# Nanobody substitutions against a phage DUF669 protein

An asparagine in a loop of the target lies where CDR1 and CDR3 of the starting nanobody come together, close to a tyrosine and an isoleucine that face CDR2. The target is a DUF669 domain-containing protein from an unclassified Caudoviricetes phage, and the sequence may cover just one domain. Every structure and outcome here is computed, and none is measured.

Target sequence: MSFFNLSEGQLDTQKEFDMGGGDLEPIPNNTQVIAYIEDSKWDEHNGERFIKNKWTVIDGEYTNRVIFQKIKVEEADAKKKDKALRMLAAIDNNCGGKLQQLGVEPDDMQLNINLTNKPMTLLLKVWSIKDEETGEIKKGNWIGAVGPAGKAKEAPAQQQAPQTGGGLGF

Starting nanobody: QVQLQESGGGLVQAGGSLRLSCAASGTISDFVRLGWYRQAPGKERELVAGIFEGDYISYADSVKSRFTISRDNAKNTVYLQMNSLKPEDTAVYYCAAYTALLGGQEYWGQGTQVTVSS

Folding the sequences together gives this model.
């Protein structure tokens, strides 16, 4: 099984909000996109550490869209912590599995070396929050599942592979 | 240290074609991301076309079927063939490359201007 069966256990996802990214309308609920992690690091809010990923969409209608993800691996609720660790493991599985092989907590360098620049398929969900003070409804995306990028998009005019005689055109 | 140098930009009429080249001073087969980006005046830099790890090739929707990215590992060169150019393609085009060596290194070219007149 492919994208939505990344493990045999519960395929739960960590729902988390990131209020960055400006006023863009969210990508519609249940949209699949191809994206890669542009940056991965530890971050902190209210004394709680989490892994923050910056995803950049690289294909289709939403190319260049940025989605931020918080993975709360230090969540006090054991069920939520497990879901966060499963999400991180699903990402790692699509990046060669190197974080799970470390045996220790990764630092920012290990996160970047092992997780960035590797295309993956994301199942995007929409979140919506009403600001109690202003009544404003804020919306964004969260990542419901991660899977393989699938087959690379075929470049229809990639006939240059045998065209080595064109020189270095610079 | 890797240096990237773009060439092939210029002025072209709408409907025309250009081929951009990006010559690298190092071996491009070692990069995990190779791409062409563009920035029009007043806009953010955007990915136009990329070659990612696993030979995954992607295109922004606005250029799909008109632009083709390719590489020649023997010549350490990345190409962007641009056909059916539109005035909206006017921008500075940048070549970029990323390697995982030394904890991650990102390299950018100086940019080449592409201007499409109507």
């Amino acid at each position: 099984m492919s994208f939505f069966n990344l493990s045999e256990g519960q395929l739960d996802t960590q729902k988390e909000f990131d209020m960055g990214g400006g006023d863009l309308e969210p990508i519609p609920n249940n949209t699949q996109v191809i994206a890669y992690i542009e940056d991965s690091k530890w971050d902190e809010h209210n004394g709680e550490r989490f892994i923050k990923n910056k995803w950049t969409v690289i294909d289709g209608e939403y190319t260049n869209r940025v989605i931020f993800q918080k993975i709360k691996v230090e969540e006090a609720d054991a069920k939520k912590k497990d879901k966060a660790l499963r999400m991180l493991a699903a990402i790692d599985n699509n990046c060669g599995g190197k974080l799970q092989q470390l045996g220790v907590e990764p630092d920012d360098m290990q996160l970047n070396i092992n997780l960035t620049n590797k295309p993956m398929t994301l199942l995007l969900k929409v979140w919506s929050i009403k600001d109690e003070e202003t009544g404003e409804i804020k919306k964004g995306n969260w990542i419901g599942a991660v899977g393989p990028a699938g087959k690379a998009k075929e470049a229809p005019a990639q006939q240059q592979a045998p065209q080595t005689g064109g020189g270095l055109g610079f | 240290q890797v240096q990237l140098q773009e060439s092939g930009g210029g002025l072209v009429q709408a409907g025309g074609s250009l081929r951009l080249s990006c010559a690298a001073s190092g071996t491009i087969s070692d990069f995990v991301r190779l791409g062409w980006y563009r920035q029009a005046p007043g806009k953010e830099r955007e990915l136009v076309a990329g070659i990612f790890e696993g030979d995954y090739i992607s295109y922004a929707d606005s250029v799909k079927s008109r632009f083709t990215i390719s590489r020649d590992n023997a010549k350490n060169t990345v190409y962007l063939q641009m056909n059916s150019l539109k005035p909206e393609d006017t921008a500075v085009y940048y070549c970029a490359a990323y390697t995982a060596l030394l904890g991650g290194q990102e390299y950018w070219g100086q940019g080449t201007q592409v201007t499409v007149s109507s």

Residues are numbered sequentially along each chain, not by an antibody scheme. Each candidate is made from the best design so far and compared with it.

## R33N/F52I/E53Q

What happens when a CDR1 arginine and two CDR2 residues change together?

Predicted affinity falls sharply. In the starting binder, R33 rests against target Y36 and hydrogen-bonds to N117, the loop asparagine. Binder F52 lies against target Y36, I58 and P119, and binder E53 forms a salt bridge with target K118. The candidate gives up reach, an aromatic ring and charges at once. It cannot be placed reliably on the target, and no single substitution can be blamed.

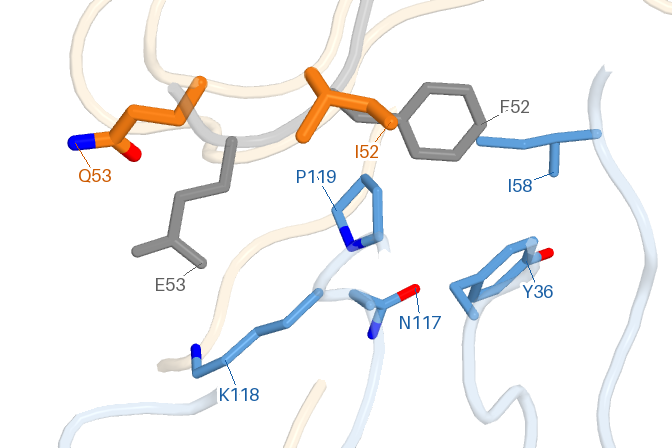
F52I and E53Q laid onto the earlier pose near target Y36, I58, N117, K118 and P119, with old side chains gray, new ones orange and target residues blue. The close-ups each come from a single predicted structure, whose polar contacts are dashed; the text follows the consensus of the predictions, so the two can differ.

## Y98Q

How does glutamine compare with tyrosine at this CDR3 position?

It is computed to be strongly unfavorable. Binder Y98 lies against target N117, whereas the candidate has no dependable binding geometry. Glutamine can still hydrogen-bond, so the loss probably reflects the missing broad, rigid ring.

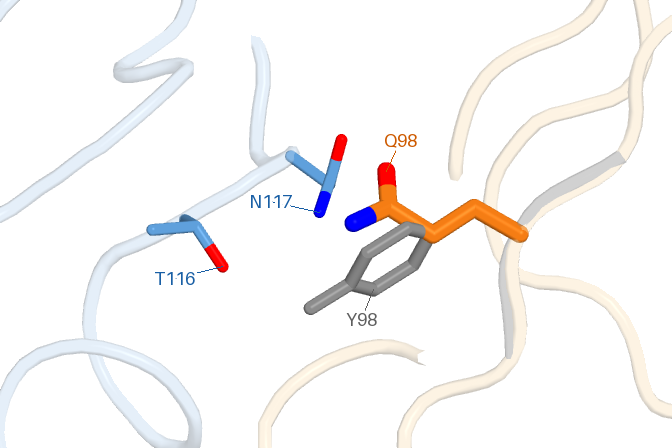
Y98Q laid onto the earlier pose beside target T116 and N117.

## Y56L/S58H

What follows from putting leucine and histidine into CDR2?

Predicted affinity decreases greatly. Binder Y56 covers target I34, I58, P119 and A149 and hydrogen-bonds to D59. Binder S58 touches target I58 and bonds to its backbone. Leucine lacks the hydroxyl, and histidine may crowd the serine's space, but with the candidate's placement uncertain, neither effect can be singled out.

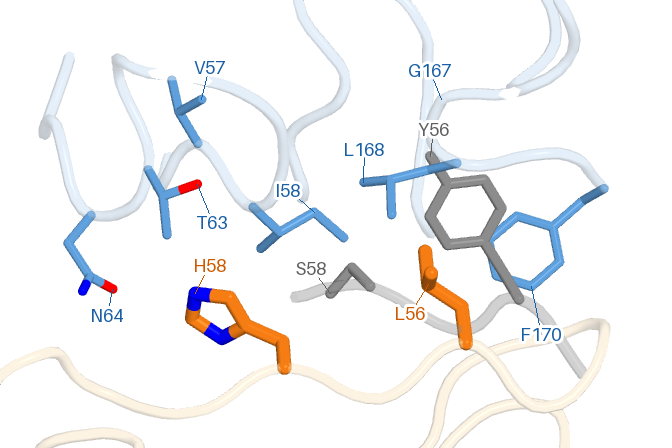
Y56L/S58H with target residues including V57, I58, T63 and N64.

## Y56E

What does glutamate alone do at binder position 56?

Predicted affinity drops steeply, and no trustworthy complex emerges. The tyrosine suits a mostly nonpolar patch edged by an acid. Glutamate probably covers that patch poorly and brings a negative charge close to target D59.

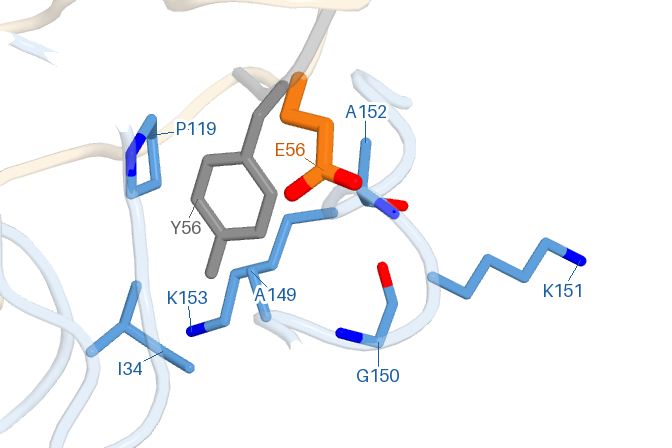
Y56E laid onto the earlier pose near target I34, P119 and A149 through K153.

## R33L/E53Y

How does the binder fare with two charged residues made neutral?

The pair is computed to be highly unfavorable. Leucine cannot reproduce the hydrogen bond from binder R33 to target N117, and tyrosine cannot form the salt bridge from binder E53 to target K118. Either loss could matter, and the modelled arrangement is too doubtful to separate them.

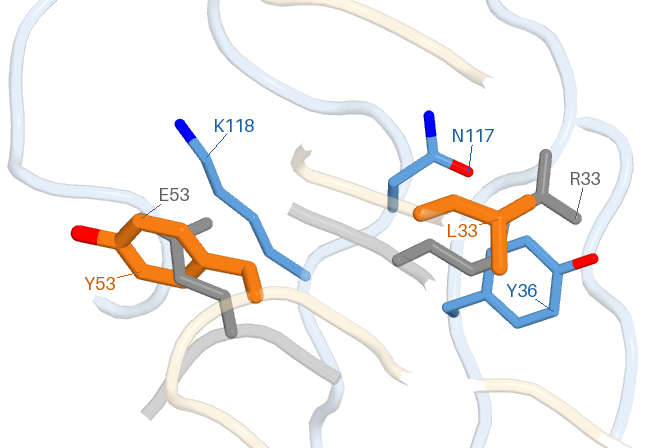
R33L/E53Y near target Y36, N117 and K118.

## F52Y

What difference does one added hydroxyl make in CDR2?

Predicted affinity falls, and the binding mode becomes uncertain. Binder F52 sits among target Y36, I58 and P119. Tyrosine keeps the ring, but its polar tip may find neither room nor a partner in this largely nonpolar spot.

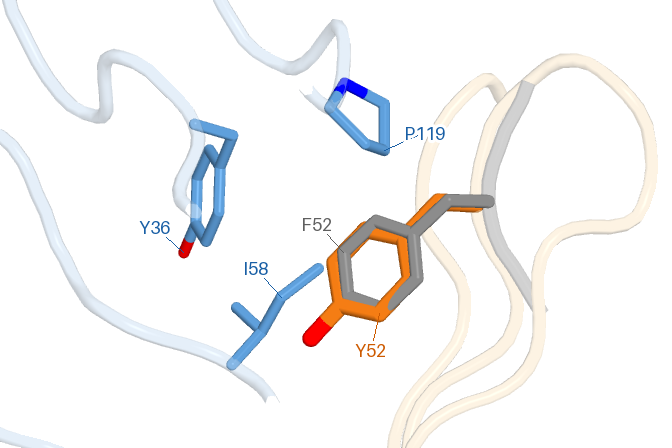
F52Y beside target Y36, I58 and P119.

## R33Y/S58D

What comes of an aromatic residue in CDR1 and an acid in CDR2?

There is a large decrease in predicted affinity, with no reliable docking. Tyrosine lacks the flexible, charged arm with which binder R33 reaches target Y36 and N117. Aspartate replaces the serine against target I58 and could be repelled by neighboring D59. Both explanations are plausible, though neither is isolated.

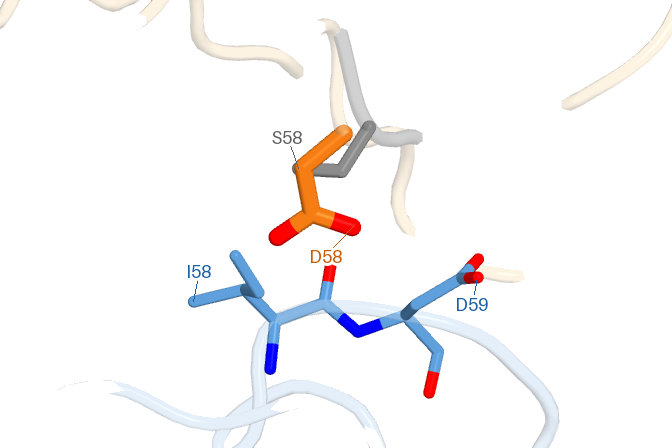
S58D laid onto the earlier pose next to target I58 and D59.

## F52D/Y59F

What if CDR2 gains an aspartate and loses a tyrosine hydroxyl?

Predicted affinity falls a long way, and the candidate finds no convincing position. Binder Y59 only grazes target I58, D59, G60 and T63, while binder F52 is closely engaged. A charge against target I58 and P119 is the likelier problem, although Y59F may contribute.

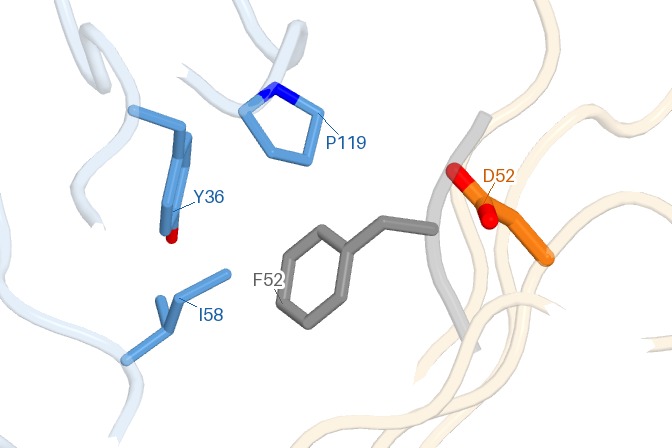
F52D laid onto the earlier pose among target Y36, I58 and P119.

## Y59F/Y98L

How do two tyrosines compare with nonpolar replacements?

The replacements are computed to be very unfavorable and leave the complex poorly defined. Binder Y59 is peripheral, but Y98 leans on target N117. As with Y98Q, losing that ring may be costly, though here the second substitution clouds the inference.

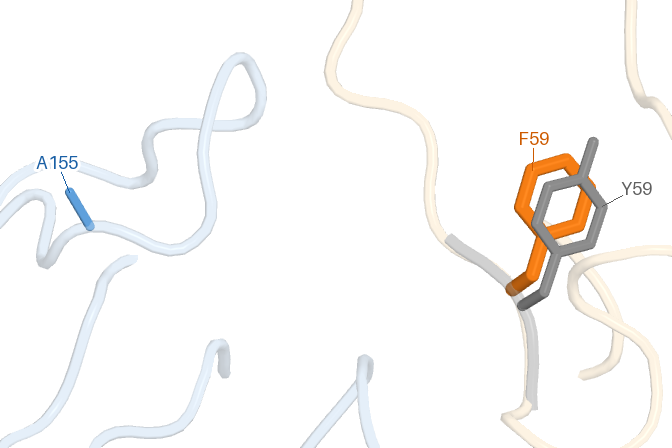
Y59F with target A155.

## D55L/I57L/Y98R

What is the effect of two leucines in CDR2 and an arginine in CDR3?

Predicted affinity decreases. Binder D55 and I57 have no lasting hold on the target, so the only established contact directly altered is that of binder Y98 with target N117. Suspicion falls on Y98R, but the candidate's geometry is unreliable, and the leucines could affect loop shape.

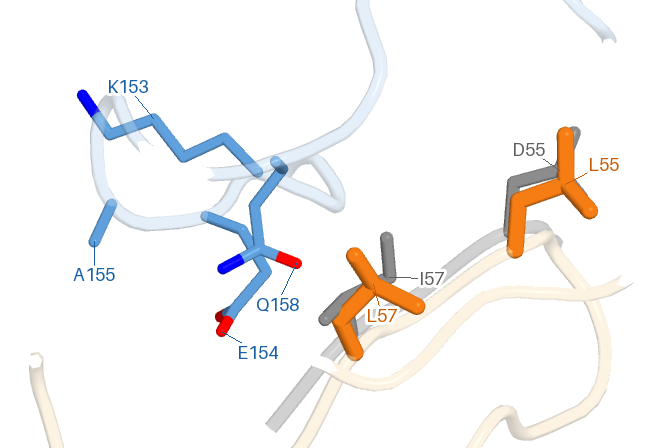
D55L and I57L near target K153, E154, A155 and Q158.

## E53Q/A100Y

What happens with an amide at binder position 53 and a tyrosine at 100?

Predicted affinity rises sharply. Binder Q53 gives up the salt bridge but still lies against target K118. Where A100 made no consistent contact, Y100 rests on target N112 and I113 and hydrogen-bonds to the T116 backbone.

The nanobody repositions, and its Y98 gains a hydrogen bond to target N112. Binder Y56 loses its bond to target D59, while binder D61 leaves target E61 and comes near the like-charged D59. The added CDR3 contacts plausibly outweigh these costs, though neither substitution is tested alone. Both are carried forward.

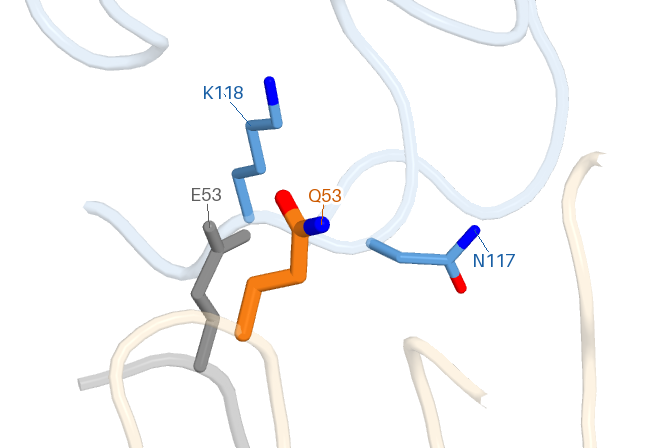
E53Q beside target N117 and K118.

## S58G

What does removing the side chain at binder position 58 do?

Predicted affinity increases. The serine's hydrogen bond and close fit to target I58 disappear, and glycine only brushes target I58 and D59. Yet the binder settles differently: its Y56 lies against target D59 and regains the hydrogen bond, and its Y59 backbone bonds to D59 too. Binder D61 moves clear of that acid, although Y100 loses touch with target N112.

Glycine may let CDR2 seat better, which would also fit the losses in candidates carrying histidine or aspartate here. S58G joins the best design so far.

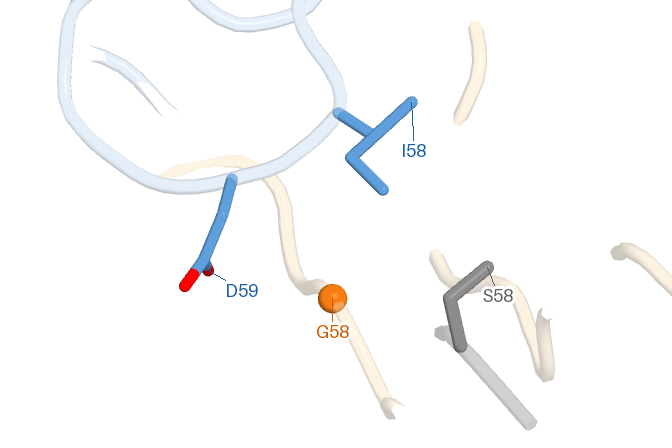
S58G next to target I58 and D59.

## S29G/D30G/Y56P

How do two glycines in CDR1 and a proline in CDR2 fare?

They are computed to be severely unfavorable, with no credible bound arrangement. Binder S29 and D30 make no persistent contact, whereas Y56 spans target I34, I58, D59, P119 and A149. Proline removes the ring and hydroxyl and constrains the backbone. That is the probable cause, in line with Y56E, but a looser CDR1 could add to it.

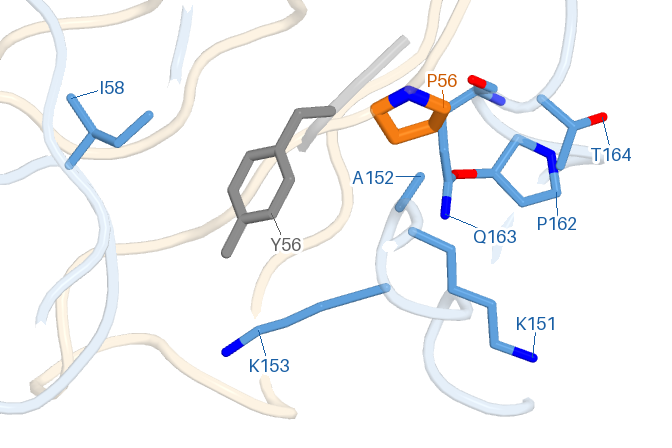
Y56P laid onto the earlier pose near target residues including I58, K151, A152 and K153.

## D30E/F31N/G103P

What results from changing two CDR1 residues and a CDR3 glycine?

Predicted affinity declines steeply. Binder positions 30 and 31 stay out of regular contact before and after. The backbone of binder G103 hydrogen-bonds to target N112, and P103 does not. Binder Y98 also loses its bond to N112, and Y100 loses its hold on target I113 and the T116 backbone. Proline, which is rigid and has no backbone NH, may distort CDR3, though the CDR1 substitutions cannot be cleared.

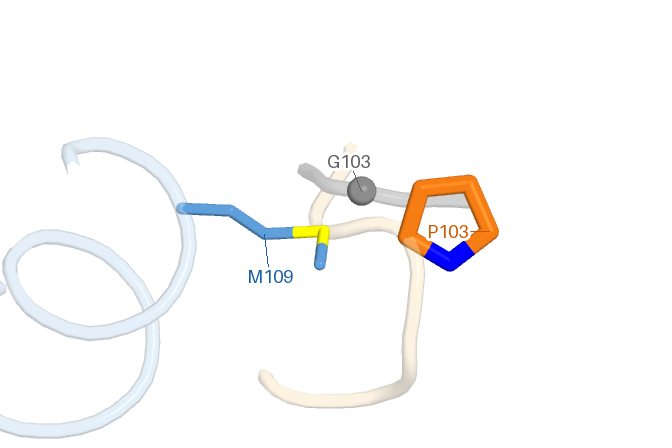
G103P with target M109.

## I57L

What does swapping isoleucine for its isomer do in CDR2?

Predicted affinity is essentially unchanged. Binder I57 just skims target A152 and K153, and leucine keeps no regular contact. The nanobody moves somewhat, but this position appears to contribute little. The best design so far retains isoleucine.

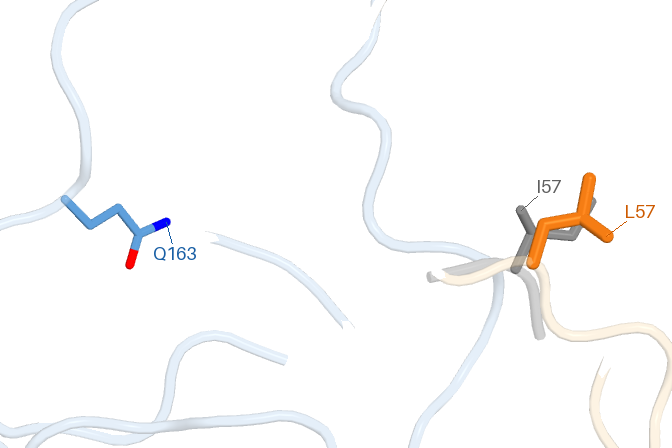
I57L with target Q163.

## Q53R/Y59R/L101A

What follows from two arginines in CDR2 and an alanine in CDR3?

Predicted affinity rises. Binder Q53 simply rests against target K118, whereas R53 hydrogen-bonds to the backbone of target C95, N114 and T116. It also lies along N117 and K118 and pairs backbone to backbone with N117. Arginine's long arm and multiple donors suit such a cluster of carbonyls.

Binder R59 trades the tyrosine's backbone bonds with target D59 and G60 for one with I58, and position 101 stays off the target. As the binder adjusts, Y100 regains target N112 but loses a bond to K118, G103 loses its bond to N112, and Y56 lies less closely against D59. R53 is the likeliest source of the gain, without being isolated. All three substitutions are kept.

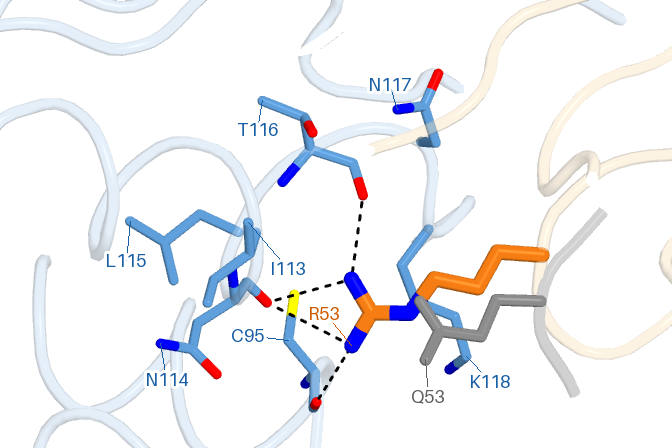
Q53R among target C95 and I113 through K118.

## R33T/Y98N

How do short polar residues perform at binder positions 33 and 98?

Predicted affinity decreases heavily. Binder R33 lies against target Y36 and hydrogen-bonds to both Y36 and N117, which threonine hardly reaches. Binder N98 bonds to target N117 but lacks the tyrosine's close fit there and its bond to N112.

The nanobody slides, adding contacts from its Y56 and R59 to target D59. Meanwhile binder R53 loses the target N114 backbone, and Y100 loses N112 and the T116 backbone. The shorter side chains probably support this side of the interface less well, though their separate shares are unknown.

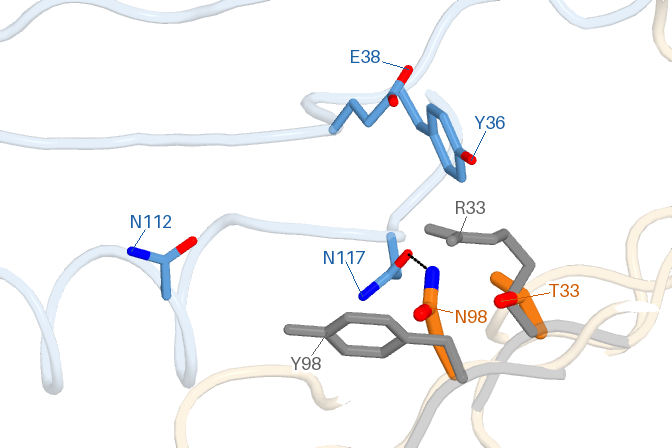
R33T/Y98N near target Y36, E38, N112 and N117.

## What this target wants from a binder

The best design overall carries E53R/S58G/Y59R/A100Y/L101A relative to the start. Its predicted affinity is far higher, and its interface is modelled with confidence.

Final nanobody: QVQLQESGGGLVQAGGSLRLSCAASGTISDFVRLGWYRQAPGKERELVAGIFRGDYIGRADSVKSRFTISRDNAKNTVYLQMNSLKPEDTAVYYCAAYTYALGGQEYWGQGTQVTVSS

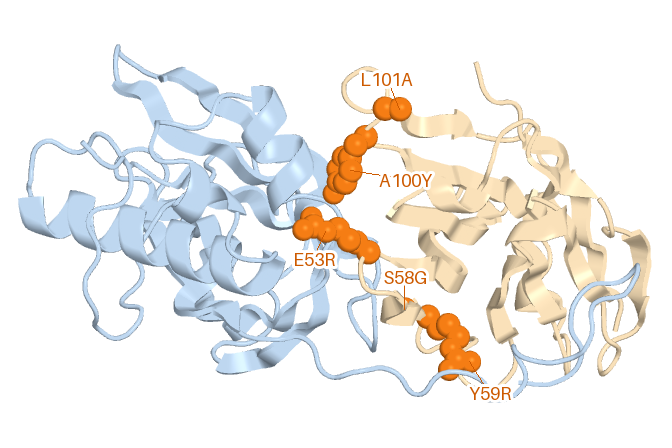
The final complex, with the target pale blue, the binder pale orange and side chains that differ from the start as orange spheres.

The predictions favor keeping binder F52 as a nonpolar ring against target Y36, I58 and P119, and Y56 as a ring over the I34 and P119 patch that also bonds to D59. They favor Y98 beside target N117 and N112, and glycine at binder position 58. Single substitutions support each of these choices.

On evidence from combined substitutions, they also favor a long hydrogen-bond donor, arginine, at binder positions 33 and 53, and tyrosine at 100 against target N112, I113 and T116. The original salt bridge to target K118 appears dispensable. Binder position 57 tolerates leucine, and the separate value of R59 and A101 is unknown.

The predictions argue against a hydroxyl or charge at binder position 52, an acid at 56, and losing the ring at 56 or 98. More tentatively, they disfavor replacing R33, enlarging position 58, and putting proline at 103.